Designing a minibinder for S-crystallin 4-like

The target is S-crystallin 4-like, from Xenia sp. Carnegie-2017.

Target sequence: MAILRFLPREHGFMPETSLEIALADGIVDQIQDCVLKVIKMWFTKSPEKEKVKQDLNDNYFPKNLSYFEKMFQKNCKGQTYFFGEKVTYADINFFCFVNGFILSGQLEVPPILANYPGLTKTYTAMLNEPKLQNYLKNRPKTDGR

Starting binder sequence: MNEEEEEEKEEIKEIIKEIKEAMKLQRAIINALLDKSDDEETLMALYGADFKLAPIEVAVILLEERLDQ

A model of the two together, with the target as the first chain:
Amino acid sequence: MAILRFLPREHGFMPETSLEIALADGIVDQIQDCVLKVIKMWFTKSPEKEKVKQDLNDNYFPKNLSYFEKMFQKNCKGQTYFFGEKVTYADINFFCFVNGFILSGQLEVPPILANYPGLTKTYTAMLNEPKLQNYLKNRPKTDGR
Amino acid sequence: MNEEEEEEKEEIKEIIKEIKEAMKLQRAIINALLDKSDDEETLMALYGADFKLAPIEVAVILLEERLDQ
């Protein structure tokens, strides 16, 4: 993210207010924690790995997705993205987490989002961007499994 | 579009080009280290670093789309 600091604010996908920026940073920090949990599960050896994976799917992901949905509903202003009508880095980071770590790059809306209408809305909007779909089809896979 | 707006747009496009070249290098380094490393802590750190590049790549794609409008 440091590289994007050379862009003007209006081109950097920033929320409008300092409070919204602080909230977006909190969302991104929690997304990074989710990513780390998945990576740690990838490197856990069987049979413990299966228990860790089940706990992620049954407990950890639902808890975190519920948190993200609450943040979406509190800040979306009835619009498509976490902080309103315009996409921010919170939406981008959420998309990358779901697409890259839950779906392993498939171009679909995952079933796990079915209970989270706000998250489904922002994810689907991102997924439907034409140039992004082309990028996702052609990008190198770096998933550890 | 006036001359001032065209110059700003071209400056942003050059910044994007530099970002894309830097990210291509960083991803190549991460992939090379992934291929050479078998230490668990190092591999976990490399996958974490790889994730941090993905949102930047998506942001660049969306920004390029805006500039083409």

Every structure and every change in binding described here is a computed prediction, not a measurement.

How does the Y47H variant stack up against the starting design, our first template, on predicted binding? Roughly level, so the template stays. Tyr47, in the binder's second helix, rests against the target's Ile39, Trp42, Phe43 and Asp143. Histidine loses touch with Asp143 but keeps the hydrophobic partners, which suggests that a smaller flat ring can cover this patch adequately.

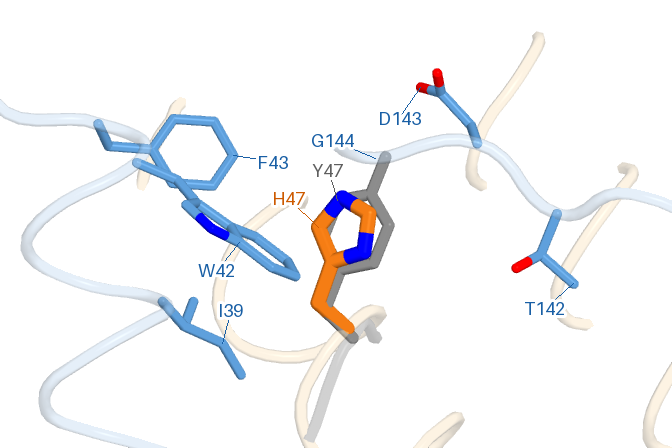
Close-up of Y47H with the target's Ile39, Trp42, Phe43 and Asp143, showing the old side chain in gray, the new one in orange and target residues in blue. Throughout, dashed lines are the polar contacts of just the one model drawn; only those that persist from model to model count as bonds in the text.

Do I61Y and L62V together reduce the binder's modelled hold on the target? No, the hold is about the same, and neither is kept. In the second helix, Tyr61 retains isoleucine's contacts with the target's Lys131 and Tyr135 but misses Leu132. The shorter Val62 still meets target Phe13, giving up leucine's reach to Ile92, Met126 and Glu129. New contacts from binder Glu64 to target Lys131, and from binder Glu65 to target Pro130, may compensate.

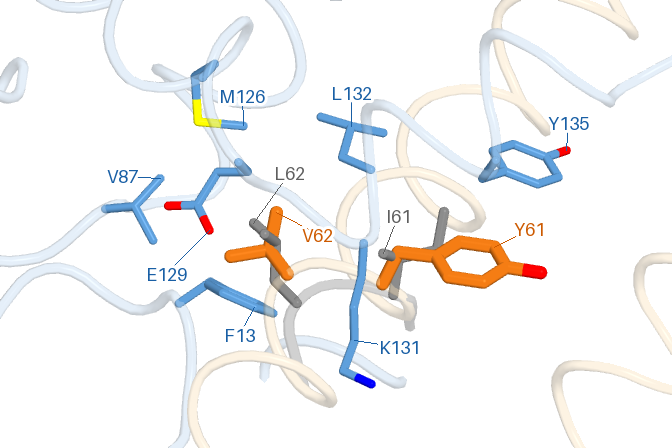
Close-up of I61Y and L62V with the target's Phe13, Met126, Glu129, Lys131, Leu132 and Tyr135.

Is complex formation predicted to be favoured or disfavoured by N31F, A59S and E64R? Disfavoured, and the template stands. In the template, Asn31 of the first helix grazes the target's Thr142, while in the second helix Ala59 sits against target Leu4 and Phe13 and Glu64 brushes target Lys131. The variant cannot be placed reliably on the target, so its contacts are unknown. A hydroxyl in a greasy spot or a positive charge near lysine could hurt, but no single replacement can be blamed.

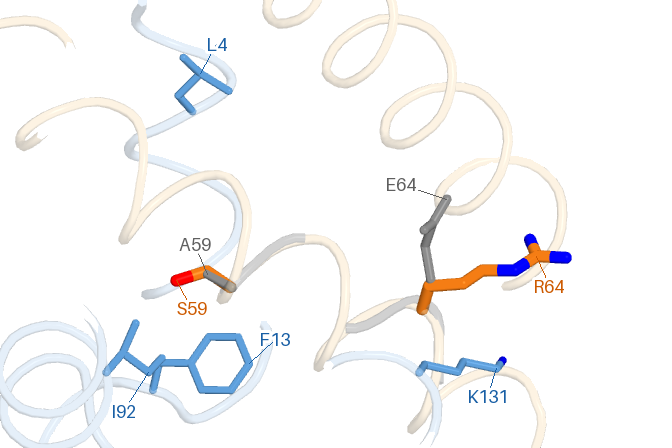
Close-up of A59S and E64R with the target's Leu4, Phe13, Ile92 and Lys131.

Would you expect E65Q to loosen the binder's hold? No, the predicted hold is essentially unchanged, as is the template. Glu65, near the end of the second helix, leans on the target's Lys131 but lies close to the like charge of Glu129. Neutral glutamine hydrogen bonds to Glu129 and to the Lys131 backbone, and binder Arg66 gains bonds to the backbone of target His11 and Gly12. The chemistry looks more comfortable, yet brings no clear gain.

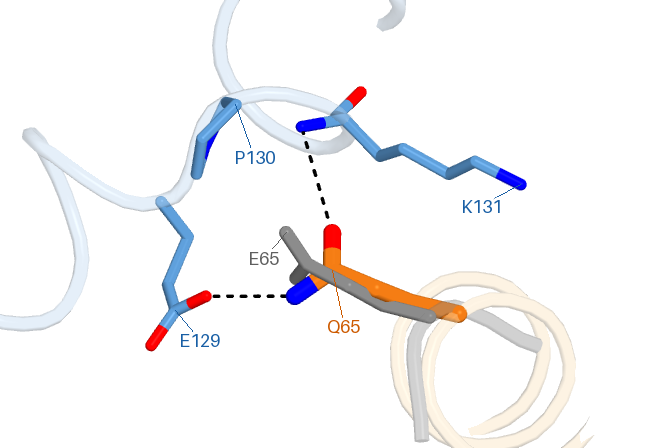
Close-up of E65Q with the target's Glu129, Pro130 and Lys131.

If a variant with both E57Q and E65Q were made, would it lose grip? No, its grip is predicted to tighten, and it becomes the template. Gln65 makes the same bonds as before. Midway along the second helix, Gln57 stays against the target's Tyr135 but loses glutamate's hydrogen bond to it, while binder Lys52 comes to rest on target Gln32. Since E65Q alone is level, E57Q seems to matter, either itself or in combination. Perhaps shedding negative charge helps, though the contacts do not settle it.

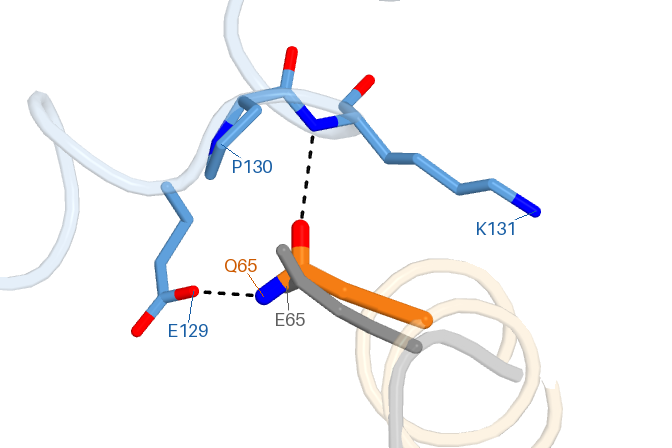
Close-up of E65Q with the target's Glu129, Pro130 and Lys131.

Is the M44I variant a weaker or stronger partner for the target? Stronger, by prediction, and it is carried forward. Early in the second helix, methionine and isoleucine both touch the target's Ile39, Lys40 and Phe43, so the partners do not explain the gain. A stiffer hydrophobic side chain may give up less freedom when it settles on this helical surface.

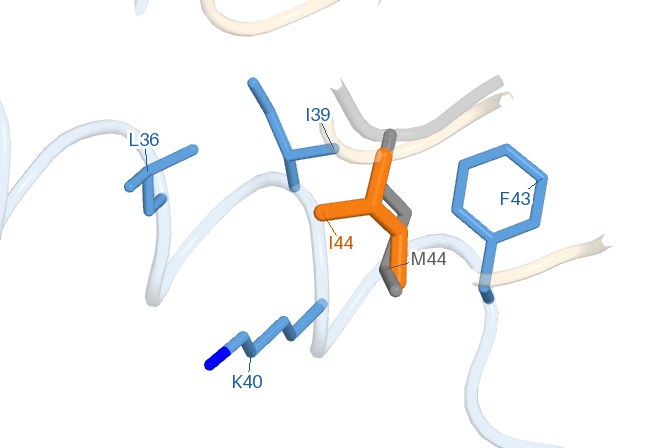
Close-up of M44I with the target's Leu36, Ile39, Lys40 and Phe43.

Where does A54I stand against the template on computed binding? Behind it, so alanine stays. Both side chains meet the target's Cys96, and the added bulk finds no new partner. Binder Gln57 gains a hydrogen bond to target Tyr135, but binder Ile61 slips off target Leu132. The larger, branched residue may wedge the middle of the second helix away from the surface.

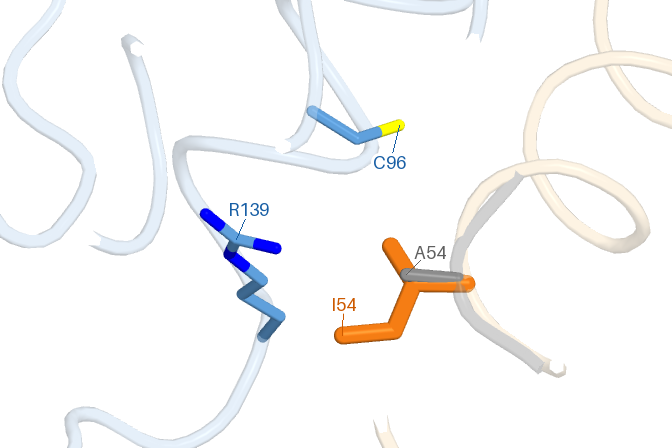
Close-up of A54I with the target's Cys96 and Arg139.

Does Q65M reduce how well the binder holds on in the model? Yes, the hold is reduced, and the replacement is dropped. Methionine still lies along the target's Lys131 but cannot reproduce glutamine's hydrogen bonds to Glu129 and the Lys131 backbone. Binder Leu62 also loses contact with target Glu129. This edge of the site appears to suit a polar side chain.

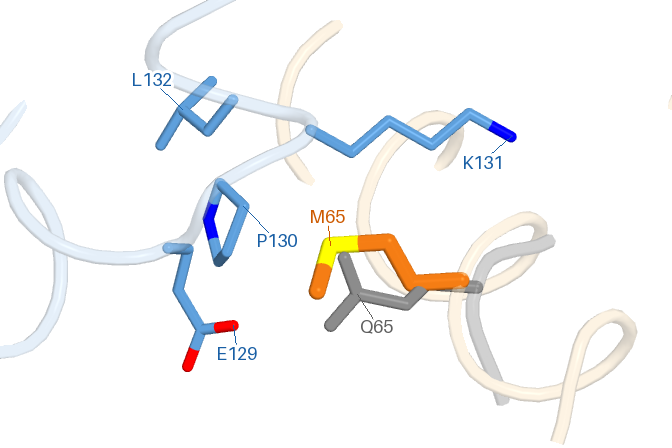
Close-up of Q65M with the target's Glu129, Pro130, Lys131 and Leu132.

Do Y47N and R66K favour or disfavour the modelled complex? They disfavour it, and both are set aside. Asn47 keeps the target's Ile39 but loses the contact tyrosine makes with Phe43. At the far end of the same helix, Arg66 bonds to the backbone of target His11 and rests on Phe13, whereas lysine only skims Glu10 and His11. Losing either the ring or arginine's broad, hydrogen-bonding tip could account for the decline.

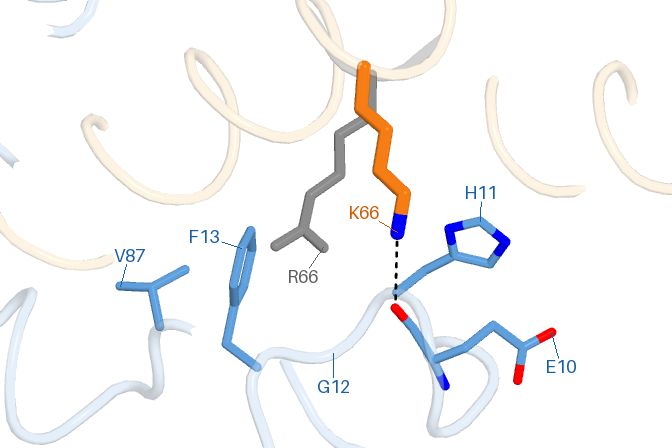
Close-up of R66K with the target's Glu10, His11, Gly12 and Phe13.

Would you expect L43A with E64Q to loosen the hold? Yes, the prediction is looser, so the template is retained. Near the start of the second helix, Ala43 still touches the target's Phe43, but offers less hydrophobic surface than leucine. Gln64 loses glutamate's faint contact with target Lys131, along with a charge that could attract it. The two effects cannot be separated.

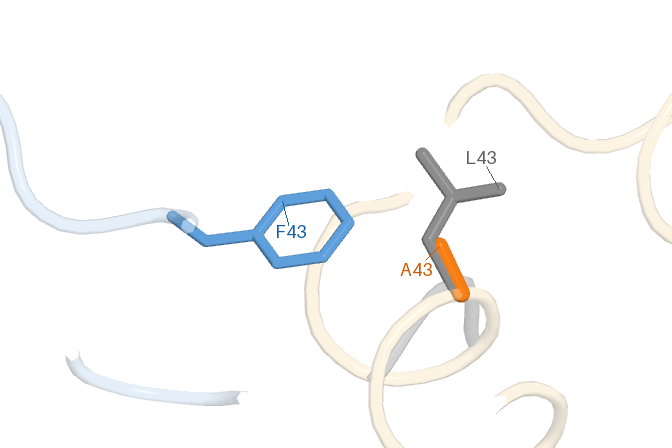
Close-up of L43A with the target's Phe43.

If E40D and L62F were made together, would the binder lose grip? Yes, its predicted grip loosens, and neither is adopted. Asp40, at the head of the second helix, touches the target's Phe43 as glutamate does. Phe62 keeps leucine's partners and adds target Val87 and Leu132, but hydrogen bonds vanish between the binder's Gly48 backbone and target Gln32, and between binder Gln65 and the target's Lys131 backbone. The ring may gain its contacts at the expense of the wider fit.

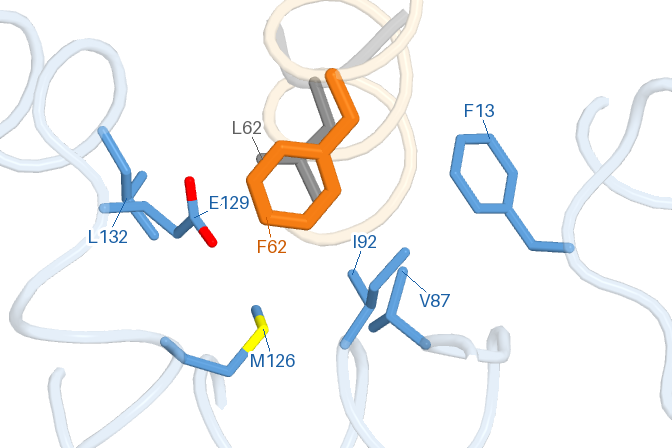
Close-up of L62F with the target's Phe13, Val87, Ile92, Met126, Glu129 and Leu132.

Is a variant carrying E8N, I15V and F51L a weaker or stronger partner? Weaker, the model suggests, so it goes no further. In the first helix, Asn8 removes a like charge near the target's Glu10, and Val15 keeps isoleucine's contact with target Leu7. In the second, Phe51 nestles among target Ile31, Val35, Cys96, Phe97 and Phe101; leucine keeps only Phe101 of these and turns toward Ile39 and Trp42. Binder Gly48 and Lys52 also part from target Gln32. Vacating the hydrophobic pocket is the likeliest cause, though it is not tested alone.

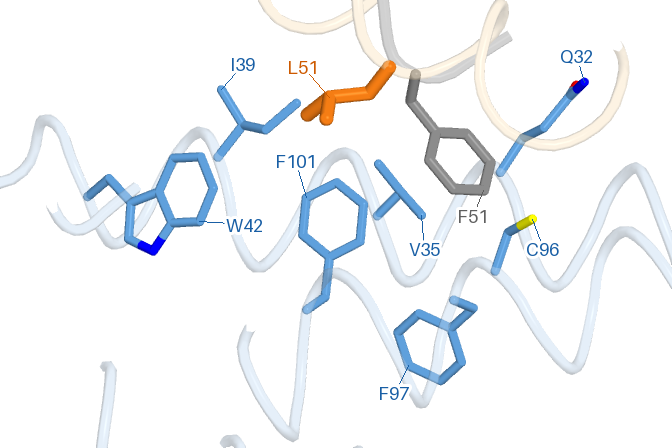
Close-up of F51L with the target's Val35, Ile39, Trp42, Cys96, Phe97 and Phe101.

How does the variant with F51H and L62I compare with the template on predicted binding? Far behind it, and it is discarded. The binder shifts, and neither His51 nor Ile62 keeps a steady contact in the hydrophobic site its predecessor fills. Binder Ile12 and Ile19 also leave the target's His11 and Ile3. A more polar ring at one anchor and different branching at the other may together be too much to absorb.

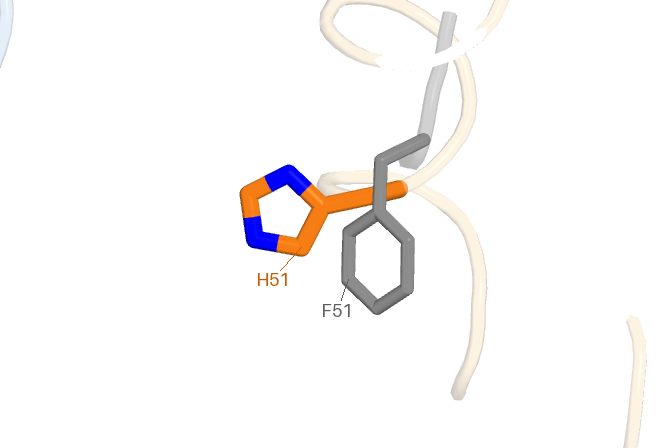
Close-up of F51H, with the template binder overlaid on the variant's pose.

Does L43P reduce the computed hold on the target? Yes, it does, and leucine remains. Proline still touches the target's Phe43, but binder Glu40 loses that same partner and binder Ile56 loses target Ile3. Proline lacks the backbone NH that a helix uses for hydrogen bonding, so it may distort the start of the second helix as well as covering less of the target's ring.

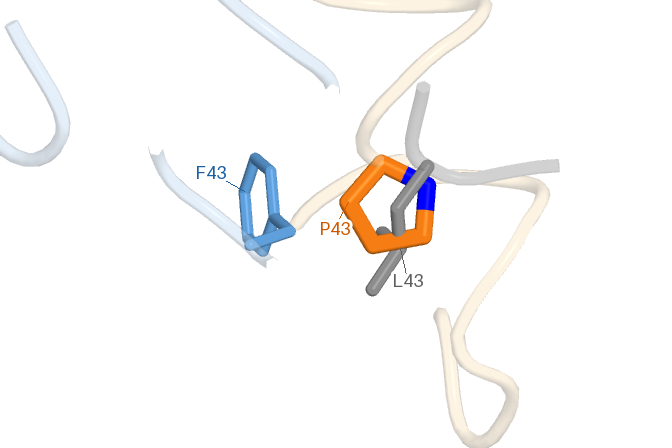
Close-up of L43P with the target's Phe43.

Is complex formation favoured or disfavoured by D68V? It is predicted to be disfavoured, so the template is unchanged. Asp68, at the tail of the second helix, forms a salt bridge with the target's Lys131. Uncharged valine makes no lasting contact at all. With only one replacement in this round, the lost charge pair is a straightforward explanation.

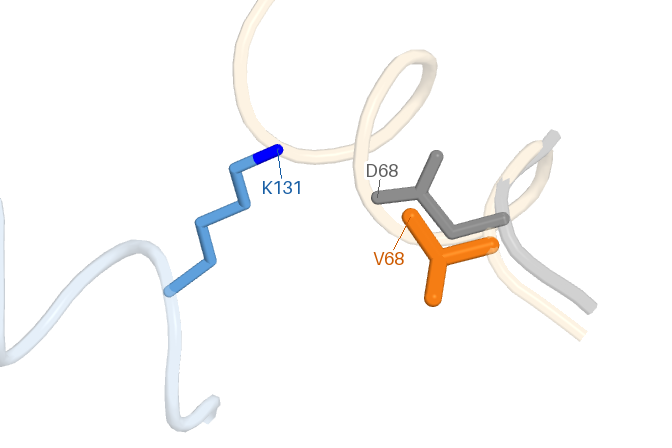
Close-up of D68V with the target's Lys131.

Would you expect Q65W to loosen the hold? Yes, it loosens in the model, and glutamine stays. Like methionine, tryptophan lies against the target's Lys131 without making glutamine's hydrogen bonds. Its bulk seems to disturb the neighbours too: binder Arg66 loses its bond to the target's His11 backbone, and binder Asp68 loses its salt bridge.

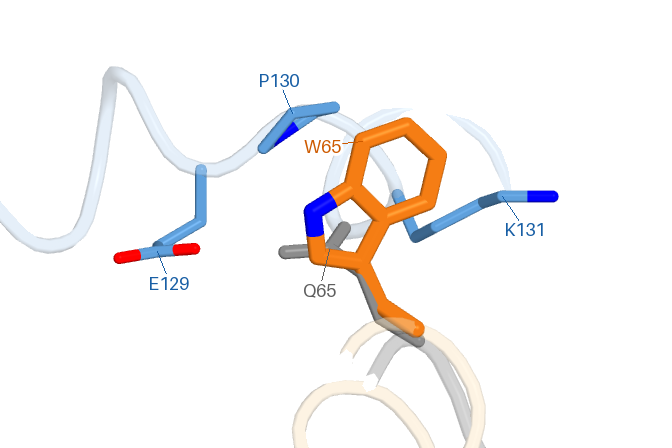
Close-up of Q65W with the target's Glu129, Pro130 and Lys131.

If A59I, R66Y and D68E were combined, would the binder lose grip? No, its predicted grip stays about the same, and the template is kept. Ile59 adds the target's Ile92 to alanine's partners, while binder Leu62 loses target Ile92 and Met126. Tyr66 trades arginine's contacts with target Phe13 and the His11 backbone for packing and a hydrogen bond with His11 itself. Glu68 preserves the salt bridge to target Lys131. Gains and losses appear to cancel.

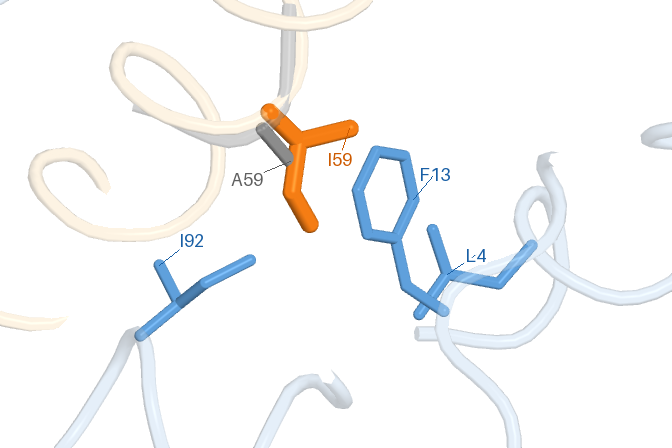
Close-up of A59I with the target's Leu4, Phe13 and Ile92.

Is the variant with E11R and G48M a weaker or stronger partner? Much stronger, by prediction, and it becomes the template. Position 11, in the first helix, has no steady target contact as either residue. Gly48 offers only a backbone hydrogen bond to the target's Gln32, whereas methionine spreads across Gln32, Val35, Leu36 and Ile39, and binder Tyr47 regains target Trp42. Filling this largely hydrophobic gap probably drives the gain, and methionine also suits a helix better than glycine, although the charge reversal at 11 may contribute.

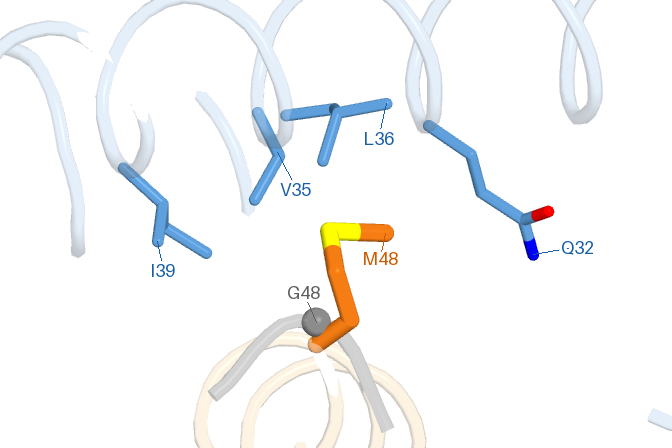
Close-up of G48M with the target's Gln32, Val35, Leu36 and Ile39.

How do I19T, P55V and L63M together stack up on predicted binding? Ahead of the template, and all are kept. In the first helix, Thr19 meets the target's Phe6 where isoleucine meets Ile3. Val55 keeps proline's contacts with target Asn93 and Cys96, exchanges Met1 for Ile92, and restores a backbone NH within the second helix. Met63 keeps target Phe13 and swaps Leu7 for Phe6 and His11. Binder Gln65 loses its bond to target Glu129, so that bond appears dispensable. Better hydrophobic packing is plausible, but the credit cannot be divided.

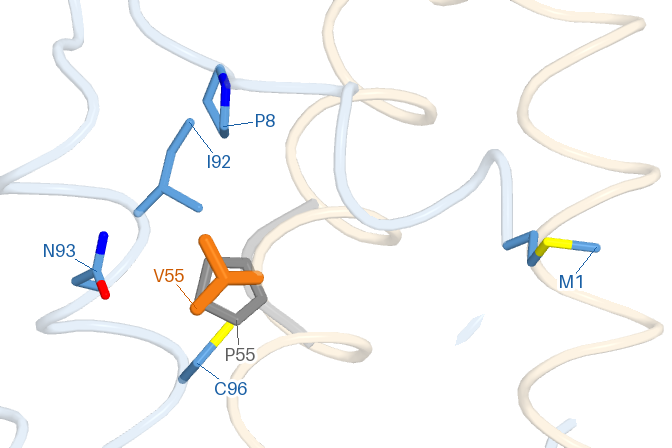
Close-up of P55V with the target's Met1, Pro8, Ile92, Asn93 and Cys96.

This last variant is the best design overall. It carries E11R, I19T, M44I, G48M, P55V, E57Q, L63M and E65Q, has a confidently modelled interface, and is predicted to bind far better than the starting design.

Final binder sequence: MNEEEEEEKERIKEIIKETKEAMKLQRAIINALLDKSDDEETLIALYMADFKLAVIQVAVILMEQRLDQ

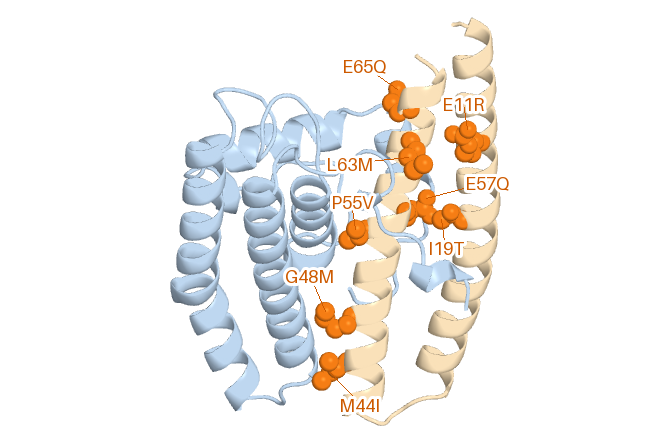
The whole final complex, with the target in pale blue, the binder in pale orange and the side chains that differ from the start as orange spheres.

For this target, the predictions favour a long helix with a hydrophobic face. At one end, binder Leu43, Ile44, a ring at 47 and Met48 cover the target surface running from Gln32 to Phe43. In the middle, binder Phe51 fills the pocket at target Val35, Cys96, Phe97 and Phe101, with a small residue at 54 and valines at 55 and 58 near target Cys96. Further along, binder Leu62 and Met63 meet target Phe13 and its surroundings, while binder Gln57 and Ile61 rest on target Tyr135. At the tail, the predictions favour polar chemistry around target Lys131: glutamine at binder position 65 and an acid at 68.

The same predictions argue against extra bulk at binder position 54, proline at 43, hydrophobic residues at 65 or 68, and leaving 48 without a side chain. Replacing Phe51, shrinking 47 to asparagine and enlarging 62 to phenylalanine also look risky, though each is seen only alongside other replacements.